Engineer: How does a small helical binder cover a long, largely nonpolar surface while accommodating the glutamines and charged side chains along it? The target is a tetracycline repressor-like C-terminal domain-containing protein from Eubacteriales.

Its sequence is: MSSFEQAPGKEQGARLLELLLQSLEQWQKVSSRPDAVACAAFLHGQIYGLATALRLFFPGPGNLGEQAALALRPLLTQHHCDCAPANKKGDL

The starting 67-residue minibinder is: SEKKELIKEIKITIKLSEEILETLKELPKINPDKIYYARPILEAALKHLRKFMKIIEEAIEKEKKKQ

Predicted starting complex, target first:
């Protein structure tokens, strides 16, 4: 018994994905503001947490978790500067 | 000025988080352990964001009174 066919909550999962997309849109609006660092950080964590939750509750190809992971791609691409990949492999 | 626009965006952000919390409350018990972890984390984040918004509003009001 796994999936969304028997799991009540598929509608709520789809709503959470919708809210994730709206959170991403909001993040894009505030991420360029130097005075909105805390708000952008909160939205980043909210988006990531929602995507993680959707992968846990609705796993598998073609399910809400995969859709959430795909929706995150613009966030990962825009956040691609030096913050994450440079992670200081101990070069200095 | 720009702080008022920031507060507007923060208020929109808080409303999104509140809708997420309401949706989580309506979510059936697909897996109580996983939902149980997710809800408290989001509630804590919302509480901190509300505090941040209040600090910004107070700073804006103090700037208006310094004229």
């Amino acid at each position: 018994m796994s999936s969304f066919e028997q799991a009540p909550g598929k509608e709520q999962g789809a709503r959470l994905l919708e809210l994730l997309l709206q959170s991403l849109e909001q993040w894009q609006k505030v991420s360029s503001r130097p005075d909105a660092v805390a708000c952008a950080a909160f939205l980043h964590g909210q988006i990531y947490g929602l995507a993680t939750a959707l992968r846990l509750f609705f796993p598998g190809p073609g399910n809400l978790g995969e859709q959430a992971a795909l929706a995150l791609r613009p966030l990962l691409t825009q956040h691609h500067c030096d913050c994450a990949p440079a992670n200081k492999k101990g070069d200095l | 000025s720009e702080k008022k626009e920031l507060i507007k965006e923060i208020k929109i952000t808080i409303k999104l988080s509140e809708e997420i919390l309401e949706t989580l409350k309506e979510l059936p018990k697909i897996n109580p352990d996983k939902i149980y972890y997710a809800r408290p984390i989001l509630e804590a984040a919302l509480k901190h964001l509300r505090k941040f918004m209040k600090i910004i509003e107070e700073a804006i009001e103090k700037e208006k009174k310094k004229q």

Analyst: The binder's first helix runs from target Arg33, past Phe42, to Pro8, and the following loop reaches target Phe57. All structures and outcomes here are computed, with none measured.

Engineer: What do the binder changes E2Y and I30A do?

Analyst: Predicted binding is essentially unchanged, so neither is kept. Tyr2 rests on target Asp35, removing a like-charge pairing but losing a backbone hydrogen bond to target Arg33. Ala30 still touches target Pro8, though not Gly9.

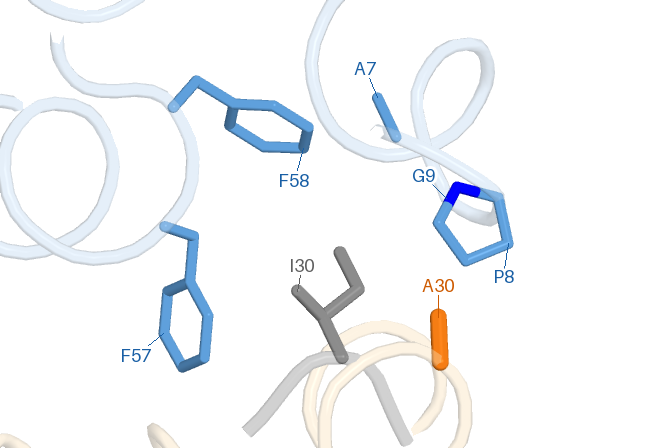
I30A near target Pro8 and Gly9, with the old side chain gray, the new one orange and target residues blue. The close-ups each come from a single predicted structure, whose polar contacts are dashed; only those that persist from model to model count as bonds in the text.

Engineer: And L27A with L49Y?

Analyst: Predicted binding is reduced. The leucines lie against target Gly9 and Phe42 respectively, but the mutant has no reliable placement, so its contacts cannot explain the loss.

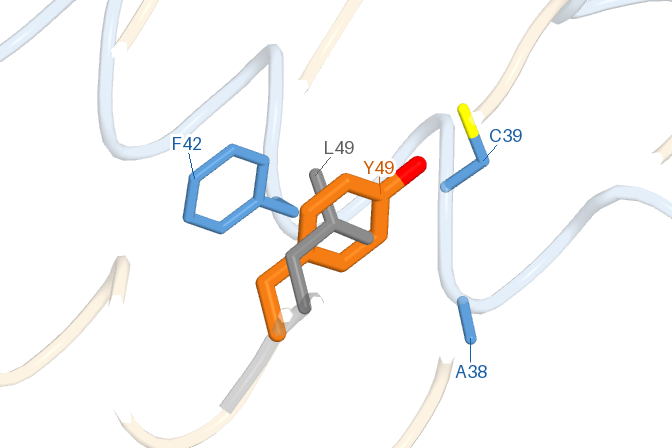
L49Y beside target Ala38, Cys39 and Phe42.

Engineer: What about E9D and L42H?

Analyst: A large predicted gain makes this the best design so far. Asp9 keeps the hydrogen bond to target Gln26 and adds a salt bridge to Arg33. Binder Leu42 has no steady contact, whereas His42 touches target Phe42 and hydrogen-bonds to Gln46. Either new polar pairing could contribute.

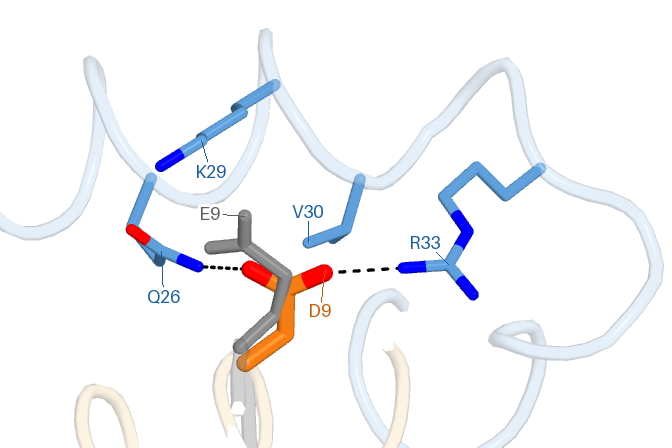
E9D among target Gln26, Lys29, Val30 and Arg33.

Engineer: Building on that, L24R and I35Q?

Analyst: Predicted binding falls sharply. Leu24 sits against target Leu16, and Ile35 grazes target Phe57. Charge may suit that greasy patch poorly, but the mutant's position is too uncertain to tell.

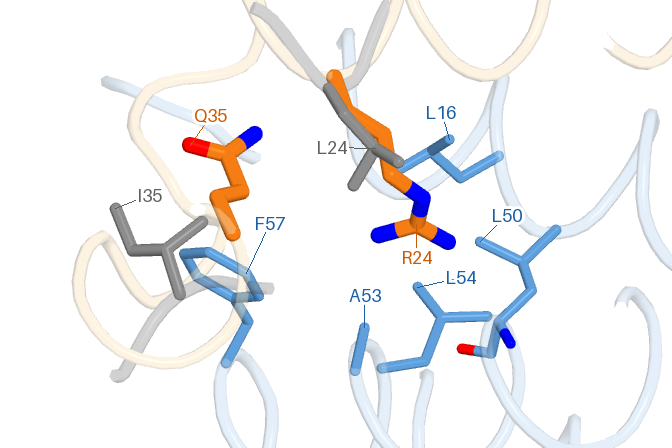
L24R and I35Q, overlaid on the earlier pose, near target Leu16 and Phe57.

Engineer: How do E5R and N31Y fare?

Analyst: Predicted binding is greatly improved, and both join the best design so far. Where Asn31 has no steady partner, Tyr31 contacts target Pro8 and Phe57 and hydrogen-bonds to the Pro8 backbone. Arg5 lies against target Arg33 despite their like charges, where Glu5 only brushes it. The tyrosine is the easier explanation, though it is not isolated.

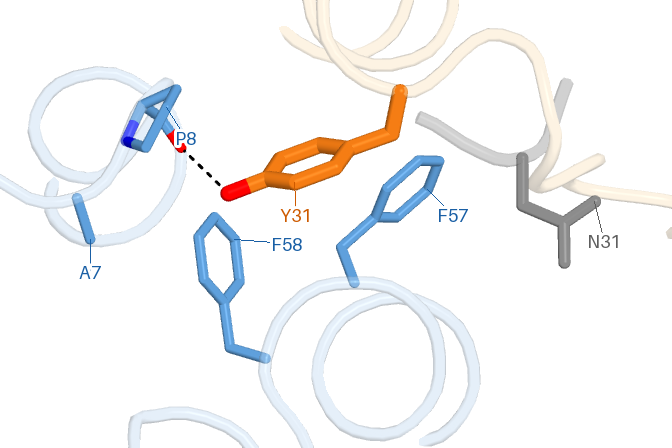
N31Y near target Pro8 and Phe57, with the old binder overlaid on the new pose.

Engineer: Next, I30D and A38F?

Analyst: They give a predicted loss. Phe38 reaches target Gly49, but Asp30 gives up the isoleucine's contact with target Pro8. Binder Leu27 and Pro28 also leave target Phe58 and Phe57 respectively, suggesting disturbed packing at this end.

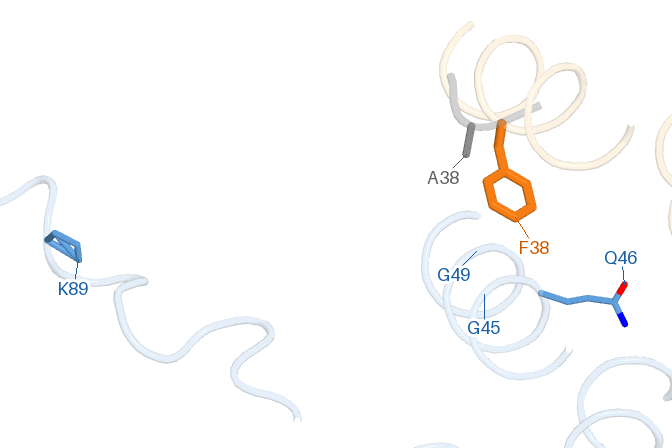
A38F near target Gln46, Gly49 and Lys89.

Engineer: What happens with I35A and L49F?

Analyst: Predicted binding is much reduced. Position 35 skims target Leu56 either way. Phe49 adds target Cys39 to the leucine's Phe42 contact, while binder Ile10 loses Cys39. Crowding is possible, but these shifts hardly explain so large a loss.

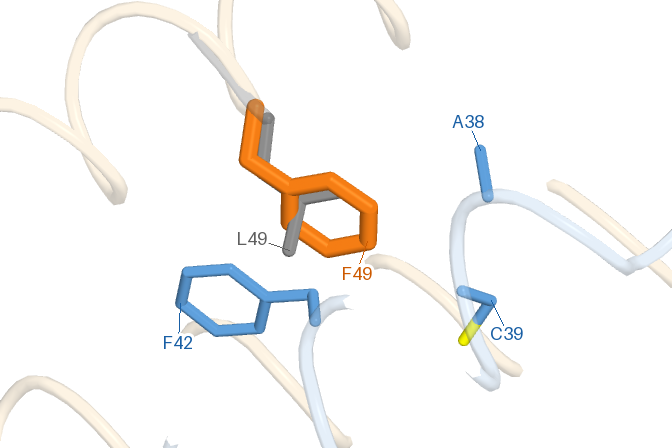
L49F against target Cys39 and Phe42.

Engineer: And R5E, D9E, I30F and Y31D together?

Analyst: The predicted loss is large. Glu5 barely reaches target Arg33, Glu9 lacks the aspartate's salt bridge to it, and Phe30 moves from target Pro8 to Phe57. Asp31 keeps none of the tyrosine's contacts. The blame cannot be divided.

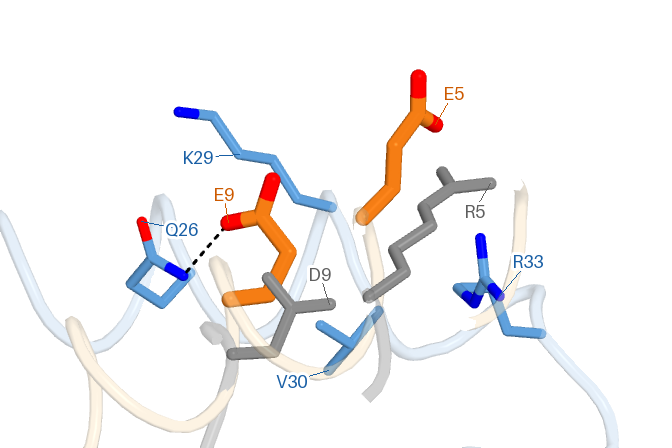
D9E and R5E near target Gln26 and Arg33.

Engineer: What of L6V, D9S, I10V and E26Q?

Analyst: Predicted binding drops steeply. Ser9 loses both the hydrogen bond to target Gln26 and the salt bridge to Arg33, a plausible cause. Val6 also loses target Ala36 and Gln26 loosens from target Gln12, while Val10 retains target Cys39.

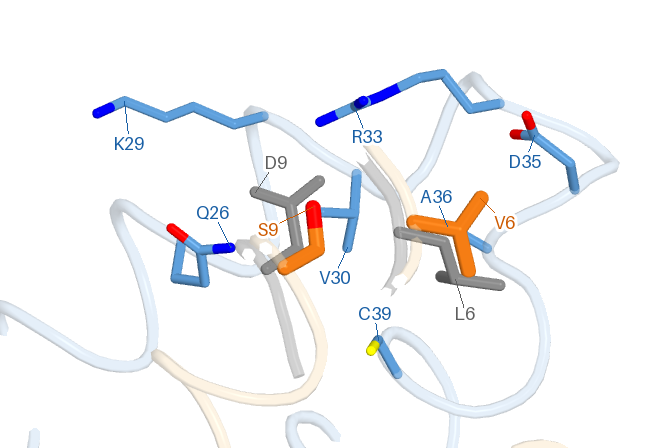
D9S and L6V near target Gln26, Arg33, Asp35 and Ala36.

Engineer: How about I20T with K34R?

Analyst: Predicted binding is reduced. Ile20 spans target Leu19, Gln46 and Leu50, while the smaller threonine keeps only Leu50. Arg34 shifts the lysine's hydrogen bond from the backbone of target Leu56 to that of Phe57. Either could matter.

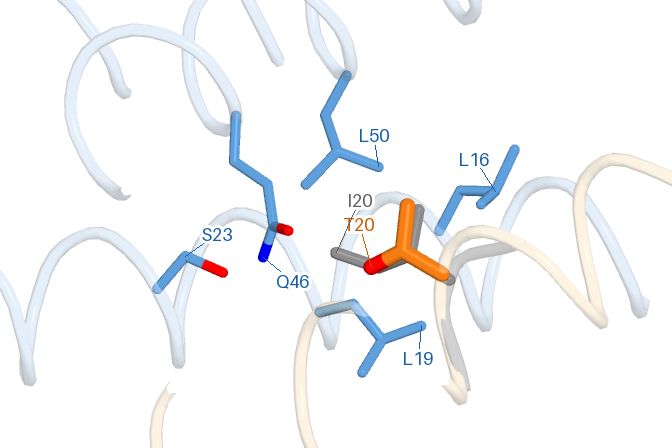
I20T among target Leu19, Gln46 and Leu50.

Engineer: And E2R with E26Y?

Analyst: Predicted binding stays about level, and neither is adopted. Arg2 removes the like-charge pairing with target Asp35 but scarcely touches it. Tyr26 meets target Gln12, as the glutamate does. Both positions seem tolerant.

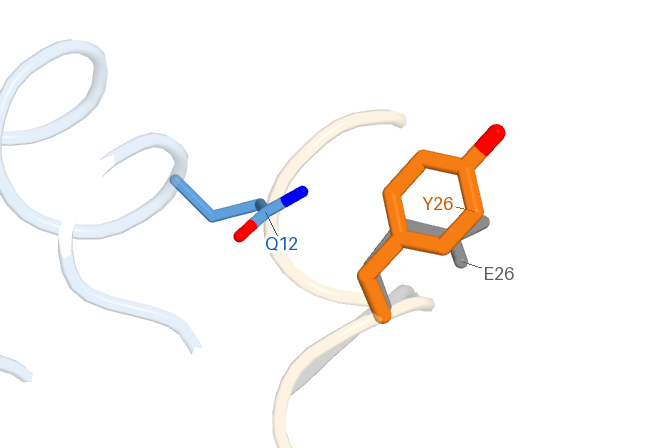
E26Y beside target Gln12.

Engineer: What follows from E19R and E43D?

Analyst: A predicted loss. Arg19 stays on target Leu19 but forfeits the salt bridge to Arg15, and binder Glu26 pairing with Arg15 instead apparently fails to compensate. Asp43 loses only a glancing contact with target Lys89.

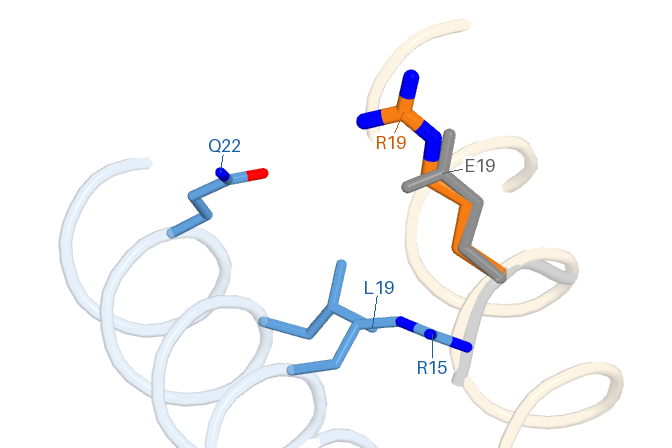
E19R near target Arg15 and Leu19.

Engineer: Now I7L, I10V, S17A and F52Y?

Analyst: Predicted binding is improved, and all four enter the best design so far. Ala17 stays on target Phe42 without the serine's hydrogen bond to Gln46. Val10 eases away from target Cys39, Tyr52 keeps target Ala38, and position 7 still has no steady contact. Contacts don't explain the gain, although alanine generally favors helices more than serine does.

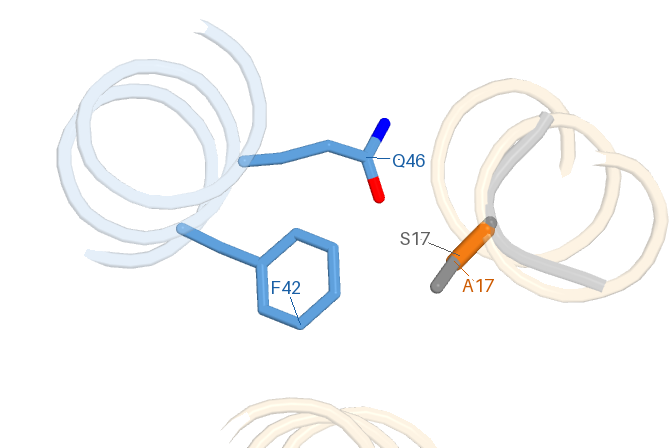
S17A beside target Phe42 and Gln46.

Engineer: From there, L16N and L27E?

Analyst: Predicted binding is greatly reduced, with no dependable pose. Leu16 lies on target Gln22, and Leu27 nestles among target Gly9, Gln12, Phe57 and Phe58. Burying a carboxylate beside those rings would probably be costly.

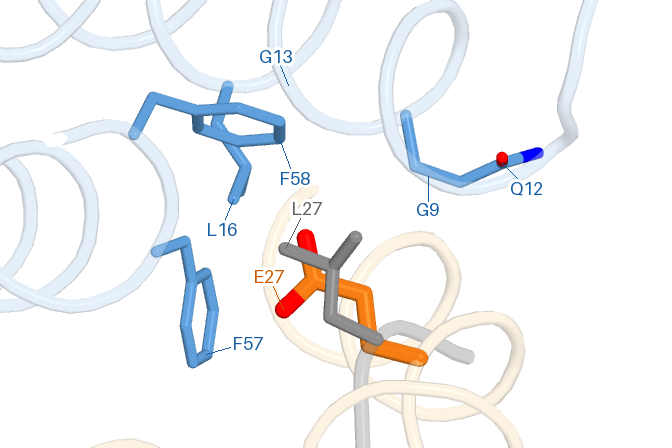
L27E among target Gly9, Gln12, Phe57 and Phe58.

Engineer: What about pairing I30D with K34R?

Analyst: That brings a predicted loss. Asp30 again leaves target Pro8, and Arg34 loses the lysine's hold on target Leu56 and Phe57. Each change now appears in two losing mutants, though never alone.

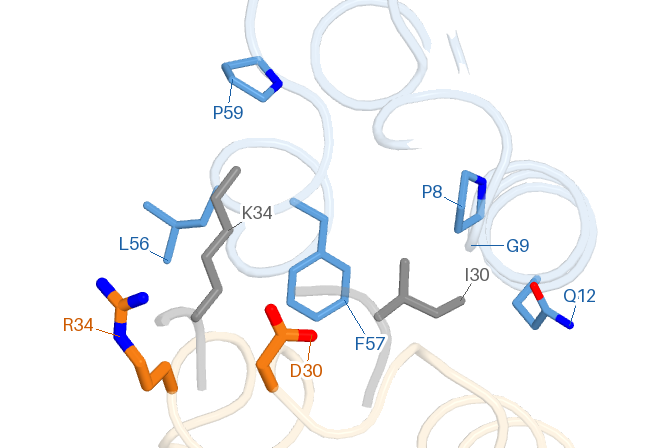
K34R and I30D near target Pro8, Leu56 and Phe57.

Engineer: And I20T with A38F?

Analyst: Predicted binding is roughly unchanged, so the best design so far stands. Thr20 loses target Leu19 but holds Gln46 and Leu50, while Phe38 finds target Thr52. This hints that K34R and I30D drive the earlier losses with these changes, although the background differs and effects could cancel.

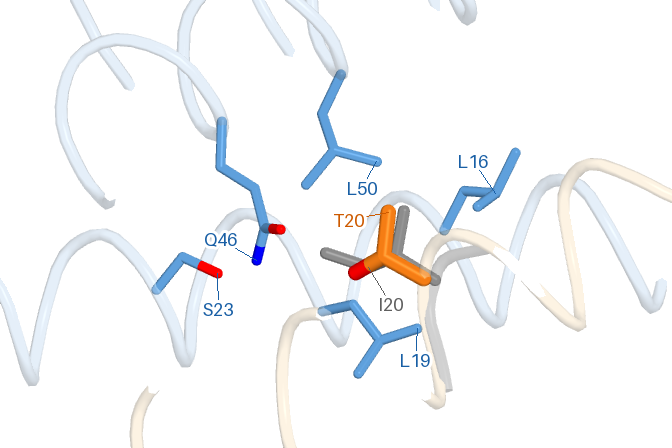
I20T near target Leu19, Gln46 and Leu50.

Engineer: What do Y31Q and K34Y do?

Analyst: Predicted binding declines. Gln31 keeps target Phe57 but loses Pro8, and Tyr34 moves from target Leu56 and Phe57 to Ala53. Both hydrogen bonds from these positions to the target backbone disappear, which may loosen the loop.

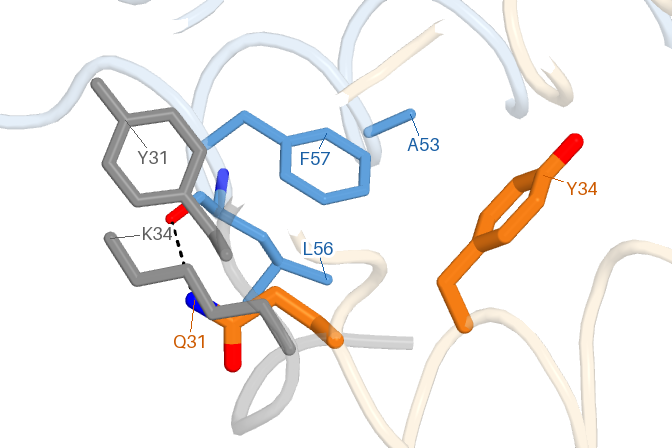
K34Y and Y31Q near target Ala53, Leu56 and Phe57, with the old binder overlaid on the new pose.

Engineer: And A17S with H42F?

Analyst: There is a large predicted loss. Ser17 regains its hydrogen bond to target Gln46, while binder Phe42 touches target Gln46 and Gly49 but cannot form the histidine's bond. Since earlier best designs carry Ser17, losing histidine is the likelier main cause.

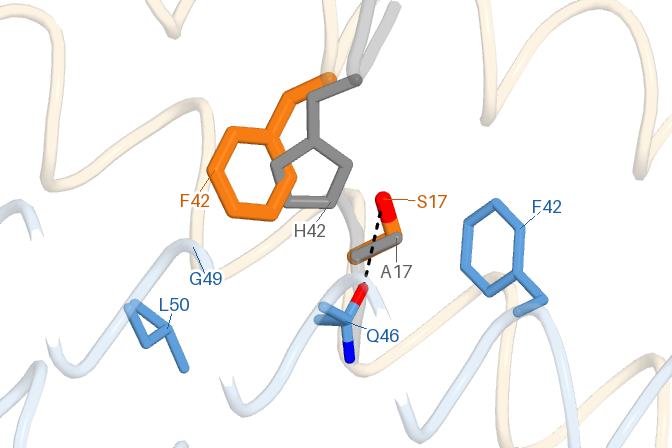
H42F and A17S around target Phe42, Gln46 and Gly49.

Engineer: How do L27N and Y52W fare?

Analyst: Predicted binding is far lower, and the mutant cannot be placed with confidence. Asparagine may fit poorly beside target Phe57 and Phe58, or tryptophan may crowd the tyrosine's spot at target Ala38.

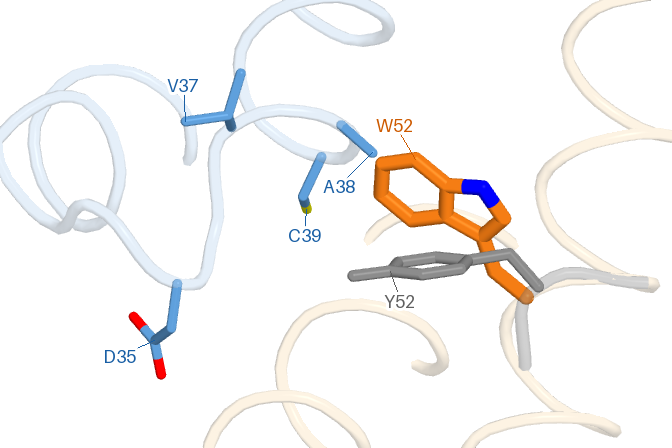
Y52W, overlaid on the earlier pose, near target Ala38 and Cys39.

Engineer: Which design is best overall?

Analyst: The one carrying E5R, I7L, E9D, I10V, S17A, N31Y, L42H and F52Y, with a confidently modelled interface and a large predicted gain over the start.

Its sequence is: SEKKRLLKDVKITIKLAEEILETLKELPKIYPDKIYYARPIHEAALKHLRKYMKIIEEAIEKEKKKQ

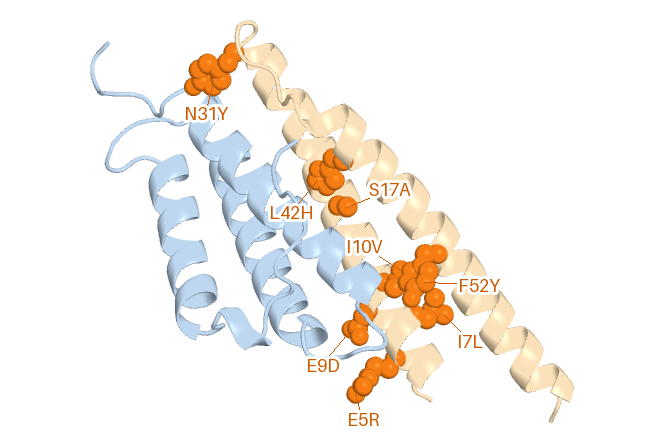
The final complex, with the target pale blue, the binder pale orange and changed side chains as orange spheres.

Engineer: So what does this target want from a binder?

Analyst: The predictions favor a nonpolar core held by well-placed polar groups, though every mutant combines changes, so individual roles are inferred. Binder Thr13, Ala17, Leu46 and Leu49 surround target Phe42, Leu24 covers target Leu16, and Leu27 meets target Phe57 and Phe58. Favored polar partners are Asp9 for target Gln26, Lys29 and Arg33, Glu19 for target Arg15, and His42 for target Gln46. In the binder's loop, Tyr31 and Lys34 combine packing with hydrogen bonds to the target backbone.

Binder positions 2 and 26 look flexible. The predictions argue against shrinking Leu27, polar replacements at 24 or 27, aspartate at 30, aromatic rings at 49, and giving up the polar pairings at 9, 19, 31, 34 and 42.